The surface this binder covers on its target, a protein adenylyltransferase, includes a greasy helical patch, a loop with exposed backbone and a cluster of aromatic rings, with acidic residues nearby. The binder is a 91-residue miniprotein. Every structure and outcome here is computed, and none has been measured.

Target sequence: MSLRADLLEKREEILAIAARHGARRVRVFGSVARGEETRSSDLDLLVEFEPGRSLLDQIALAQDLKDLLGREVDVVTEKGLHWYVKERVCREAVPL

Starting binder: SRRRRDYYGLGEDMDEEEAERIRRDARAATEDQARALAARVVYAHRSYRYWARRLGETERYRRALRTLRRVEAFFRERLGDEAFEEVRRAA

Computed backbone of the complex, before any changes:
């Protein structure tokens, strides 16, 4: 099953898992957002967490999604992006 | 995973406030979580070095690199040398 098909099928479960970790907003960026993904592509997520959440929540979210999807998932925040790429990433990111 | 150098998953400026937050999280972490945090720090360090080489090394970059080295030293102590080197190889 393709990554795009997995995302469509499991969207509600992905969002439920994210909510458990305090995610307010989940967007996709990178190859999937650009329509360039392959079967081996990582999933890149740009996530906004509610106040009081820590890097432990971010790590746990990435692990839970890796377990669900069977592939590497990178979870980053806007603050965690390198300044040089931040504008581009935020511009290309689309809601899950 | 390609280990993308432009997504280091830590604070943008990597200053002492950010370093203290990371150390606090590491103290609360299980061993597996601490390894995952260490991996993010190693990745961020590589990202800062990559961008400093490409865009020019500013005082902001020098400060961040010094801070990241100190946080890596913290994780080497927290995990022990062998575990930390396993994290570095995998990151």
């Amino acid at each position: 099953m393709s990554l795009r098909a997995d995302l469509l099928e499991k969207r509600e479960e992905i969002l439920a898992i994210a909510a458990r970790h305090g995610a307010r907003r989940v967007r996709v960026f990178g190859s999937v957002a650009r329509g360039e993904e392959t079967r081996s592509s990582d999933l890149d997520l740009l996530v906004e967490f509610e106040p009081g959440r820590s890097l432990l929540d971010q790590i746990a979210l990435a692990q839970d999604l890796k377990d669900l999807l069977g592939r590497e998932v990178d979870v980053v925040t806007e603050k965690g992006l390198h300044w040089y790429v931040k504008e581009r990433v935020c511009r290309e990111a689309v809601p899950l | 995973s390609r280990r993308r150098r432009d997504y280091y998953g830590l604070g943008e400026d990597m200053d002492e406030e950010e370093a203290e937050r990371i150390r606090r999280d590491a103290r609360a972490a299980t061993e597996d979580q601490a390894r995952a945090l260490a991996a993010r720090v190693v990745y961020a360090h590589r990202s800062y070095r990559y961008w400093a080489r490409r865009l020019g090394e500013t005082e902001r970059y020098r400060r961040a690199l010094r801070t990241l080295r100190r946080v890596e030293a913290f994780f080497r102590e927290r995990l022990g040398d062998e575990a930390f080197e396993e994290v570095r190889r995998a990151a």

Each variant is built on the current lead, initially the starting binder, and its replacements carry forward only if it becomes the lead. Replaced residues always belong to the binder.

Q: Does Asp6→Thr/Trp51→Phe favour or disfavour binding? Asp6, in helix 1, grazes target His82 and Val85, while Trp51, in helix 3, rests on target His82, Tyr84 and Val85.

A: It is predicted to do neither. Thr6 makes only light contact, and Phe51 keeps target His82 and Tyr84 but loses Val85. A smaller aromatic ring apparently suffices.

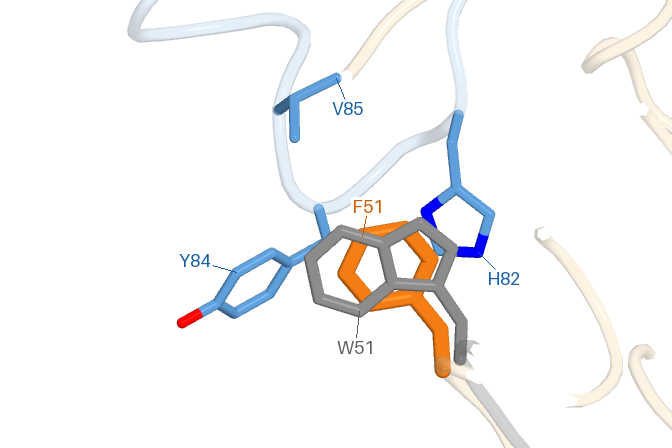
Trp51→Phe beside target His82, Tyr84 and Val85, with the old side chain gray, the new one orange and target residues blue. Here and below, any dashes link polar atoms that lie close in one sampled model; a bond that most other predictions lack is treated as absent in the text.

Q: Is Arg2→Phe/Leu10→His an improvement on the current lead? Arg2, in helix 1, brushes target Asp42, and Leu10, in the following loop, leans on target Leu55.

A: No, the prediction is roughly equal. Phe2 skims target Val85 and Arg88, and His10 still meets target Leu55, so little packing seems to change.

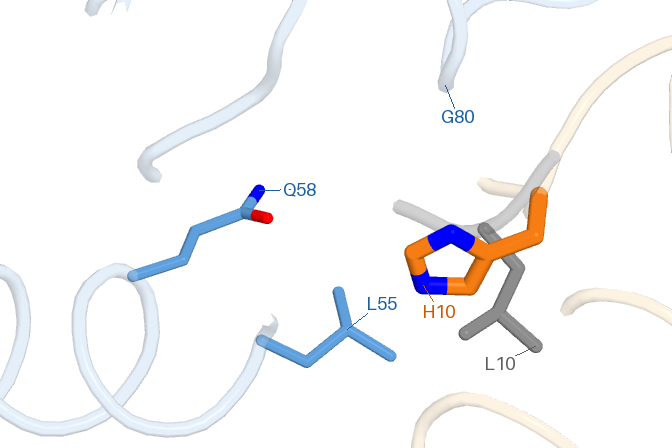
Leu10→His with target Leu55, Gln58 and Gly80.

Q: Is Asp6→Pro/Gly9→Ala/Leu10→Lys affinity-enhancing, affinity-reducing or affinity-neutral? Asp6 is peripheral, loop residue Gly9 shares a backbone hydrogen bond with target Gly80, and Leu10 touches target Leu55.

A: Affinity-neutral, as modelled. Pro6 has no stable partner, Ala9 meets target His82, and Lys10 takes over the bond to target Gly80. The loop appears able to trade one attachment for another.

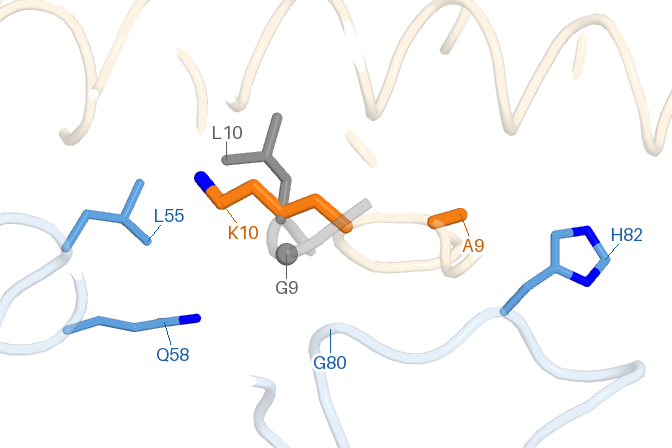
Gly9→Ala/Leu10→Lys with target Leu55, Gln58, Gly80 and His82.

Q: Would you expect Gly9→Ile/Glu12→Arg to destabilise the complex? These loop residues bond to the backbone of target Gly80 and Lys79 respectively, and Glu12 forms a salt bridge with target Lys86.

A: Yes, it is predicted to be destabilised. The binder cannot be placed reliably, so new contacts are unknown. Arginine may repel target Lys86, and branched isoleucine may restrict the loop.

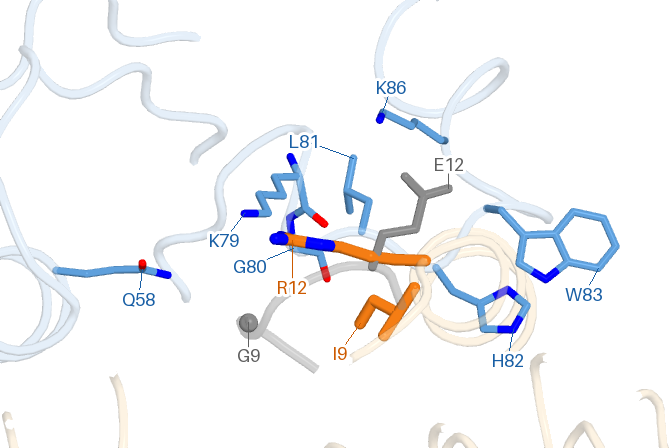
Gly9→Ile/Glu12→Arg laid onto the lead's pose, near target Lys79, Gly80 and Lys86.

Q: Should Asp6→Ala/Leu10→Ser/Gly11→Ala be avoided? Asp6 grazes target His82 and Val85, Leu10 meets target Leu55, and its loop neighbour Gly11 brushes target Lys79.

A: Not necessarily; it is computed to be neutral. Both alanines touch lightly, Ser10 bonds to target Gly80 through its backbone, and binder Arg40 leaves target Gln58. The leucine side chain at position 10 looks dispensable.

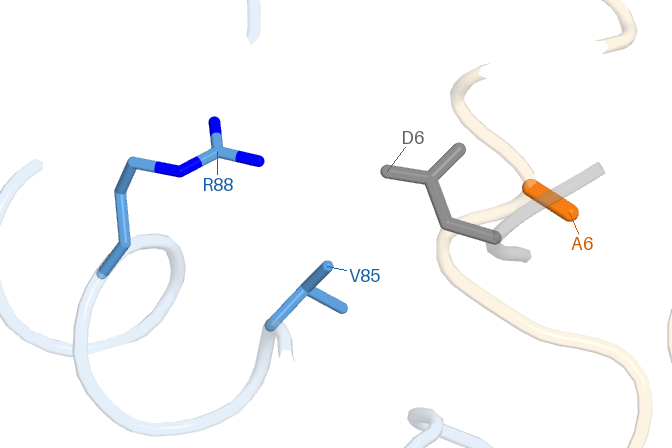
Asp6→Ala with target Val85 and Arg88.

Q: Does Asp6→Glu/Tyr8→Lys/Asp25→Leu favour or disfavour binding? Asp6 just reaches target Val85, and loop residue Tyr8 lies against target Leu81 and His82. Asp25, in helix 2, touches target Leu56 and hydrogen-bonds to the backbone of target Leu55.

A: It favours predicted binding and becomes the current lead. Glu6 rests on target Val85 and forms a salt bridge with Arg88, while Leu25 sits against target Ser54. Lys8 makes only glancing contact, and binder Arg40 loses its hydrogen bond to target Val75. Glutamate's longer reach and a nonpolar residue beside the greasy patch may both help, but their effects cannot be separated.

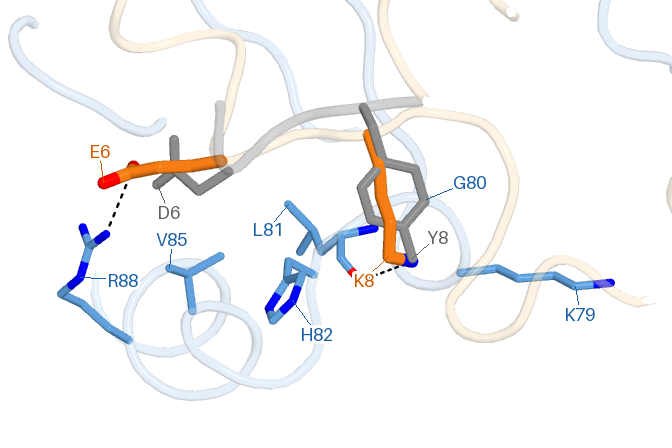
Asp6→Glu/Tyr8→Lys with target Leu81, His82, Val85 and Arg88.

Q: Does Glu6→Ala/Leu37→Phe/Trp51→Tyr improve on the current lead? Glu6 pairs with target Arg88, Leu37 in helix 3 nestles among target Leu55, Leu56 and Ile59, and Trp51 covers target His82, Tyr84 and Val85.

A: No, it is predicted to be a large step backward, with no dependable binding arrangement. Phenylalanine may crowd the greasy patch, while alanine cannot keep the salt bridge.

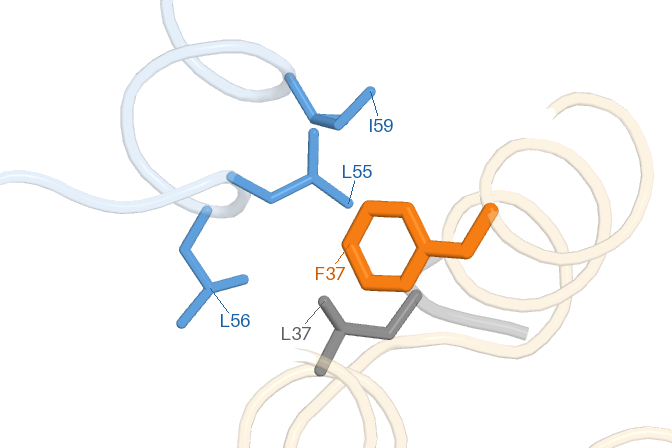
Leu37→Phe with target Leu55, Leu56 and Ile59.

Q: How would you categorise the effect of Arg40→Leu/Tyr61→Asp on affinity? Arg40, in helix 3, lies against target Ile59, and Tyr61, in helix 4, hydrogen-bonds to target His82 and Trp83.

A: Strongly affinity-reducing in the prediction, which leaves the binder's position uncertain. A short, charged aspartate may be a poor substitute for tyrosine beside the target's rings, though this pair does not isolate it.

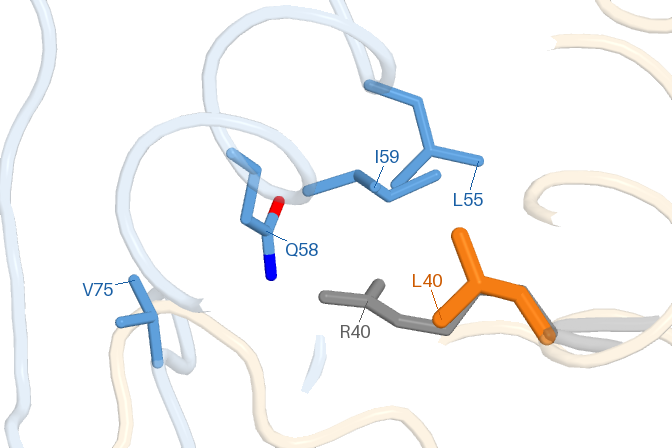
Arg40→Leu laid onto the lead's pose, near target Gln58, Ile59 and Val75.

Q: Would Arg3→Leu/Leu25→Gly destabilise the complex? Arg3, in helix 1, has no lasting partner, and Leu25 rests on target Ser54.

A: Yes, the modelled complex is greatly destabilised. Leu3 remains unengaged and Gly25 scarcely reaches the target. Despite new salt bridges to target Lys79, binder Ala36, Leu37 and Arg40 each lose a contact with the greasy patch. Glycine probably removes packing and loosens helix 2.

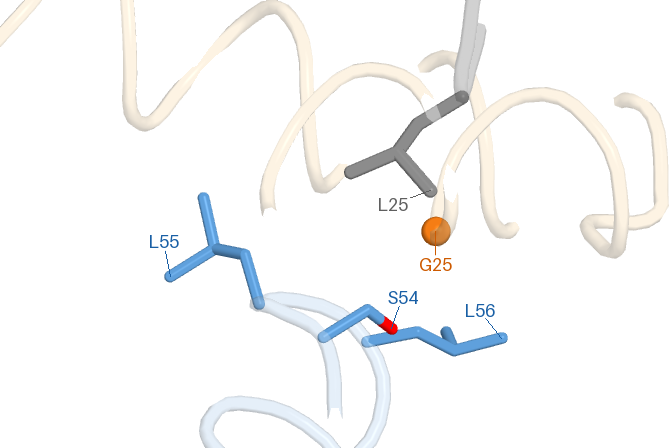
Leu25→Gly with target Ser54, Leu55 and Leu56.

Q: Should Ser1→Asp/Arg60→Gly be avoided? Ser1, at the chain's tip, brushes target Asp42, and Arg60, in helix 4, lies on target Trp83.

A: Yes, predicted binding drops. Neither new residue holds a contact. Target Asp42 may repel the added acid, or glycine may make helix 4 too flexible.

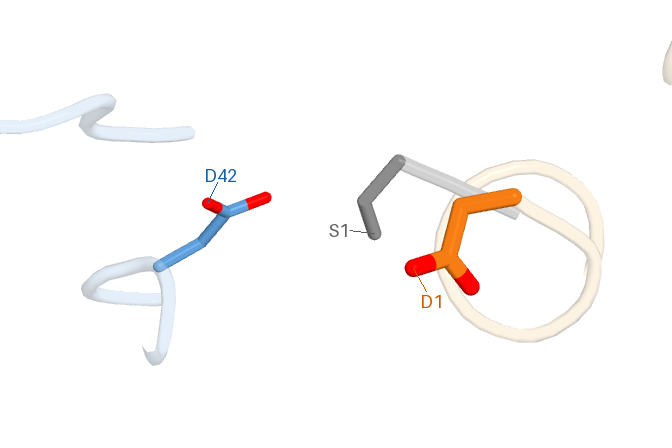
Ser1→Asp with target Asp42.

Q: Does Glu12→Gly/Leu55→Val favour or disfavour binding? Glu12 now touches target Trp83, and the binder's own Leu55, in helix 3, meets target Trp83 and Tyr84.

A: Neither, by prediction. Val55 keeps only target Tyr84, and Gly12 bonds to the backbone of target Gly80. Extra packing by binder Tyr48 and Tyr61 against the aromatic cluster may compensate.

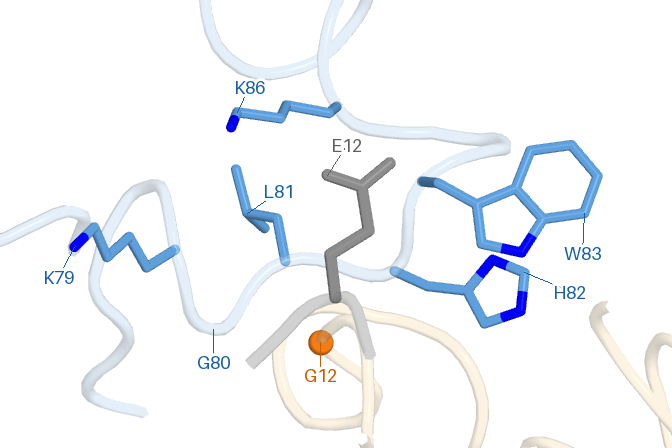
Glu12→Gly with target Lys79, Gly80, Trp83 and Lys86.

Q: Is Leu37→Lys/Arg40→Pro an improvement on the current lead? Leu37 contacts target Leu55, Leu56 and Ile59, and Arg40 shares that isoleucine.

A: No, the prediction is a long step backward and yields no trustworthy placement. Burying a charge among greasy residues is costly and proline disrupts helices, so either could be responsible.

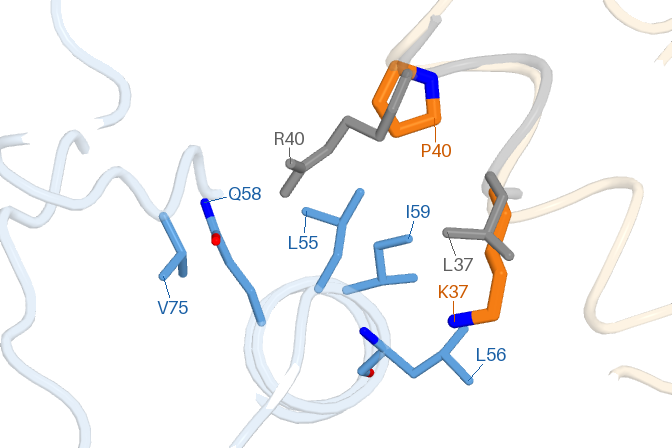
Leu37→Lys/Arg40→Pro laid onto the lead's pose, near target Leu55, Leu56 and Ile59.

Q: Is Glu6→Val/Trp51→Val affinity-enhancing, affinity-reducing or affinity-neutral? Glu6 engages target Val85 and Arg88, and Trp51 spans target His82, Tyr84 and Val85.

A: Affinity-reducing, as computed. Val6 falls out of contact, Val51 misses target Val85, and binder Tyr61 loses its hydrogen bond to target His82. Losing both a salt bridge and a broad ring plausibly explains the decline.

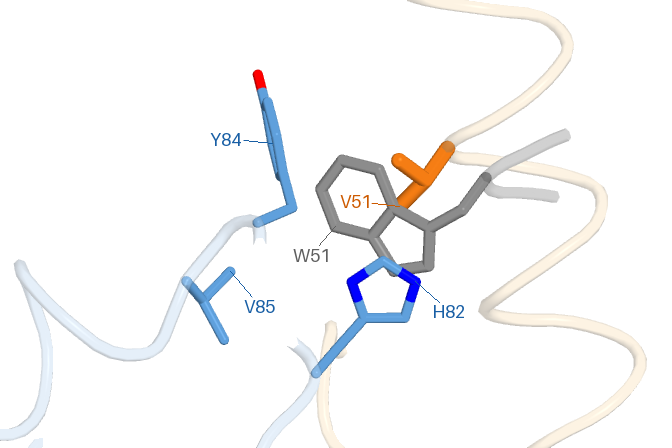
Trp51→Val with target His82, Tyr84 and Val85.

Q: Would you expect Leu10→Arg/Arg60→Pro to destabilise the complex? Leu10 now only skims target Leu55 and Gly80, while Arg60 rests on target Trp83.

A: No, modelled stability stays about the same. Arg10 reaches target Val76 and forms a salt bridge with Asp74, and binder Lys8 pairs with target Asp42. Pro60 is unengaged, and binder Tyr61 loses its bond to target Trp83. Gains may offset losses, or the contact from position 60 may matter little.

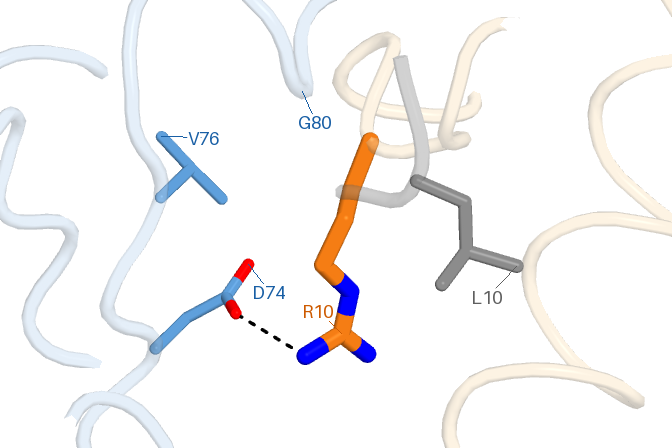
Leu10→Arg near target Asp74, Val76 and Gly80, with the old binder laid onto the new pose.

Q: Should Gly9→Thr/Leu25→His/Trp51→Gln be avoided? Gly9 grazes target Gly80, Leu25 meets target Ser54, and Trp51 lies on the aromatic cluster.

A: Yes, predicted binding drops sharply, and no convincing arrangement emerges. Two packing residues become more polar as the loop loses flexibility, and any of these changes could contribute.

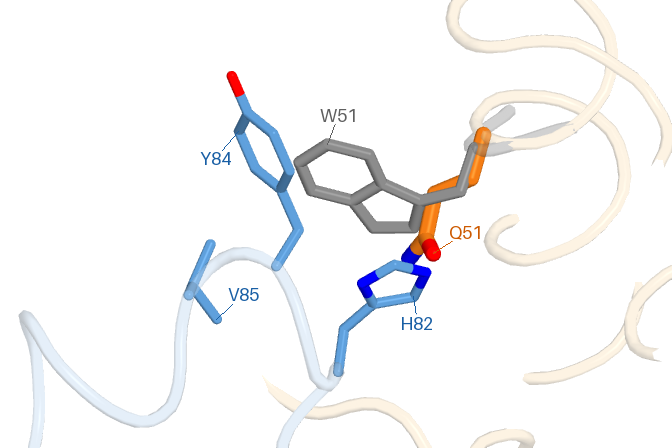
Trp51→Gln laid onto the lead's pose, near target His82, Tyr84 and Val85.

Q: Does Lys8→Tyr/Arg40→Leu favour or disfavour binding? Lys8 lightly touches target Gly80 and Leu81, and Arg40 leans on target Ile59.

A: It favours binding in the prediction and becomes the current lead. Tyr8, the starting residue restored, now hydrogen-bonds to target Asp74 and covers Val76, while Leu40 keeps target Ile59. Binder Tyr7, Leu10 and Gly11 gain backbone bonds to target His82, Gly80 and Lys79 respectively. A better anchored loop and a nonpolar partner for isoleucine may both count. Leu40's presence here also suggests that Tyr61→Asp drove the earlier pair's decline.

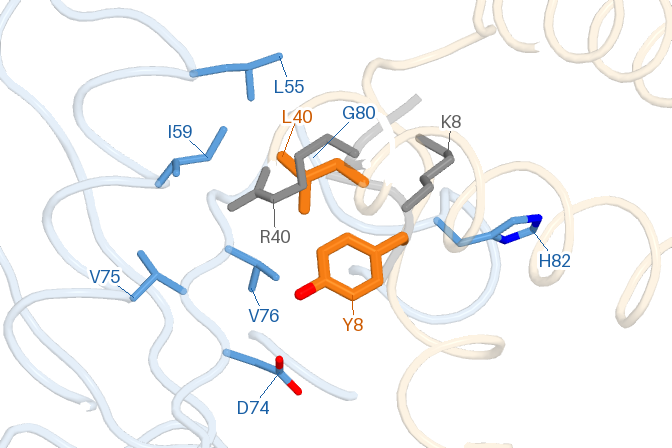
Lys8→Tyr/Arg40→Leu with target Ile59, Asp74, Val76 and Gly80.

Q: Is Arg3→Asn/Tyr7→Ile an improvement on the current lead? Arg3 lacks a stable partner, while loop residue Tyr7 contacts target Phe29, Val85 and Val89 and bonds to the backbone of target His82.

A: Yes, a large predicted improvement, and it becomes the current lead. Asn3 hydrogen-bonds to target Asp44, and Ile7 keeps the tyrosine's contacts except target Val89. Binder Ser1 and Tyr8 settle against target Asp42 and Asp74 respectively. Compact isoleucine may fit more snugly while asparagine secures helix 1, though neither is tested alone.

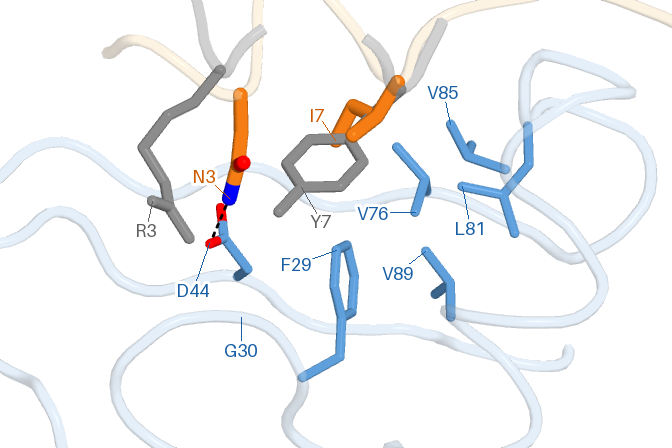
Arg3→Asn/Tyr7→Ile with target Phe29, Asp44, Val85 and Val89.

Q: How would you categorise the effect of Asn3→Leu/Gly9→Ser on affinity? Asn3 hydrogen-bonds to target Asp44, and Gly9 to the backbone of target Gly80.

A: Strongly affinity-reducing, as modelled. The binder shifts, neither new residue holds a contact, and binder Ser1, Ile7 and Tyr8 lose interactions with target Asp42, Phe29 and Asp74 respectively. Leucine's side chain cannot hydrogen-bond and serine may reshape the loop, so either could unseat this segment.

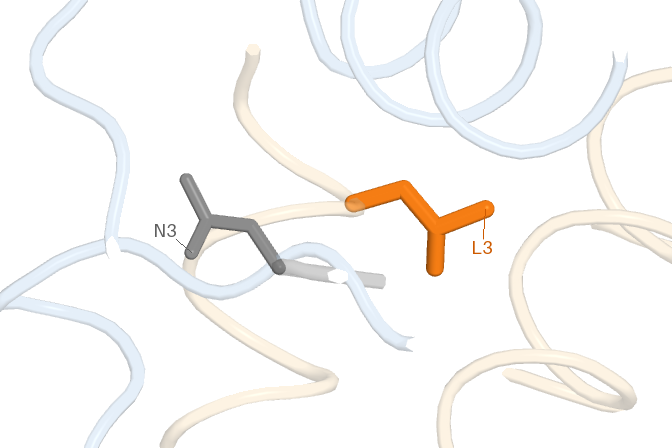
Asn3→Leu, with the old binder laid onto the new pose.

The best design overall is the Arg3→Asn/Tyr7→Ile variant, which is predicted to bind far better than the start and has a confidently modelled interface. Altogether it carries Arg3→Asn/Asp6→Glu/Tyr7→Ile/Asp25→Leu/Arg40→Leu.

Final binder: SRNRREIYGLGEDMDEEEAERIRRLARAATEDQARALAALVVYAHRSYRYWARRLGETERYRRALRTLRRVEAFFRERLGDEAFEEVRRAA

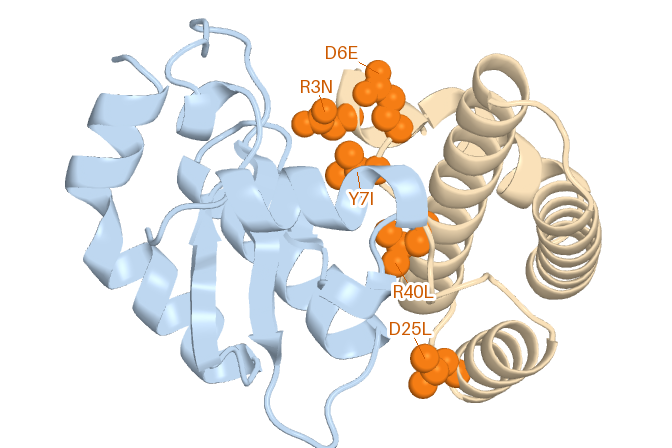
The whole final complex, with the target pale blue, the binder pale orange and side chains that differ from the start as orange spheres.

Over target Leu55, Leu56 and Ile59, the predictions favour aliphatic side chains on intact helices, here leucines at binder positions 25, 37 and 40. Against target His82, Trp83 and Tyr84 they favour rings: tryptophan or phenylalanine at binder position 51, supported by Tyr48 and Tyr61.

Near the binder's N-terminus, they favour Asn3 and Tyr8 as hydrogen-bond donors to target Asp44 and Asp74, with a compact hydrophobic residue at position 7 against target Phe29 and Val85. Binder Glu6 accompanies every improved lead, although its salt bridge is absent from the final model. The binder's loop holds target Lys79, Gly80 and His82 through backbone bonds, and position 10 accepts varied side chains.

Because the replacements came in groups, the cautions are inferences. The predictions favour keeping binder position 9 as glycine or alanine, and avoiding glycine at 25, charge or extra bulk at 37, proline at 40, loss of the rings at 51 and 61, and a greasy substitute for Asn3.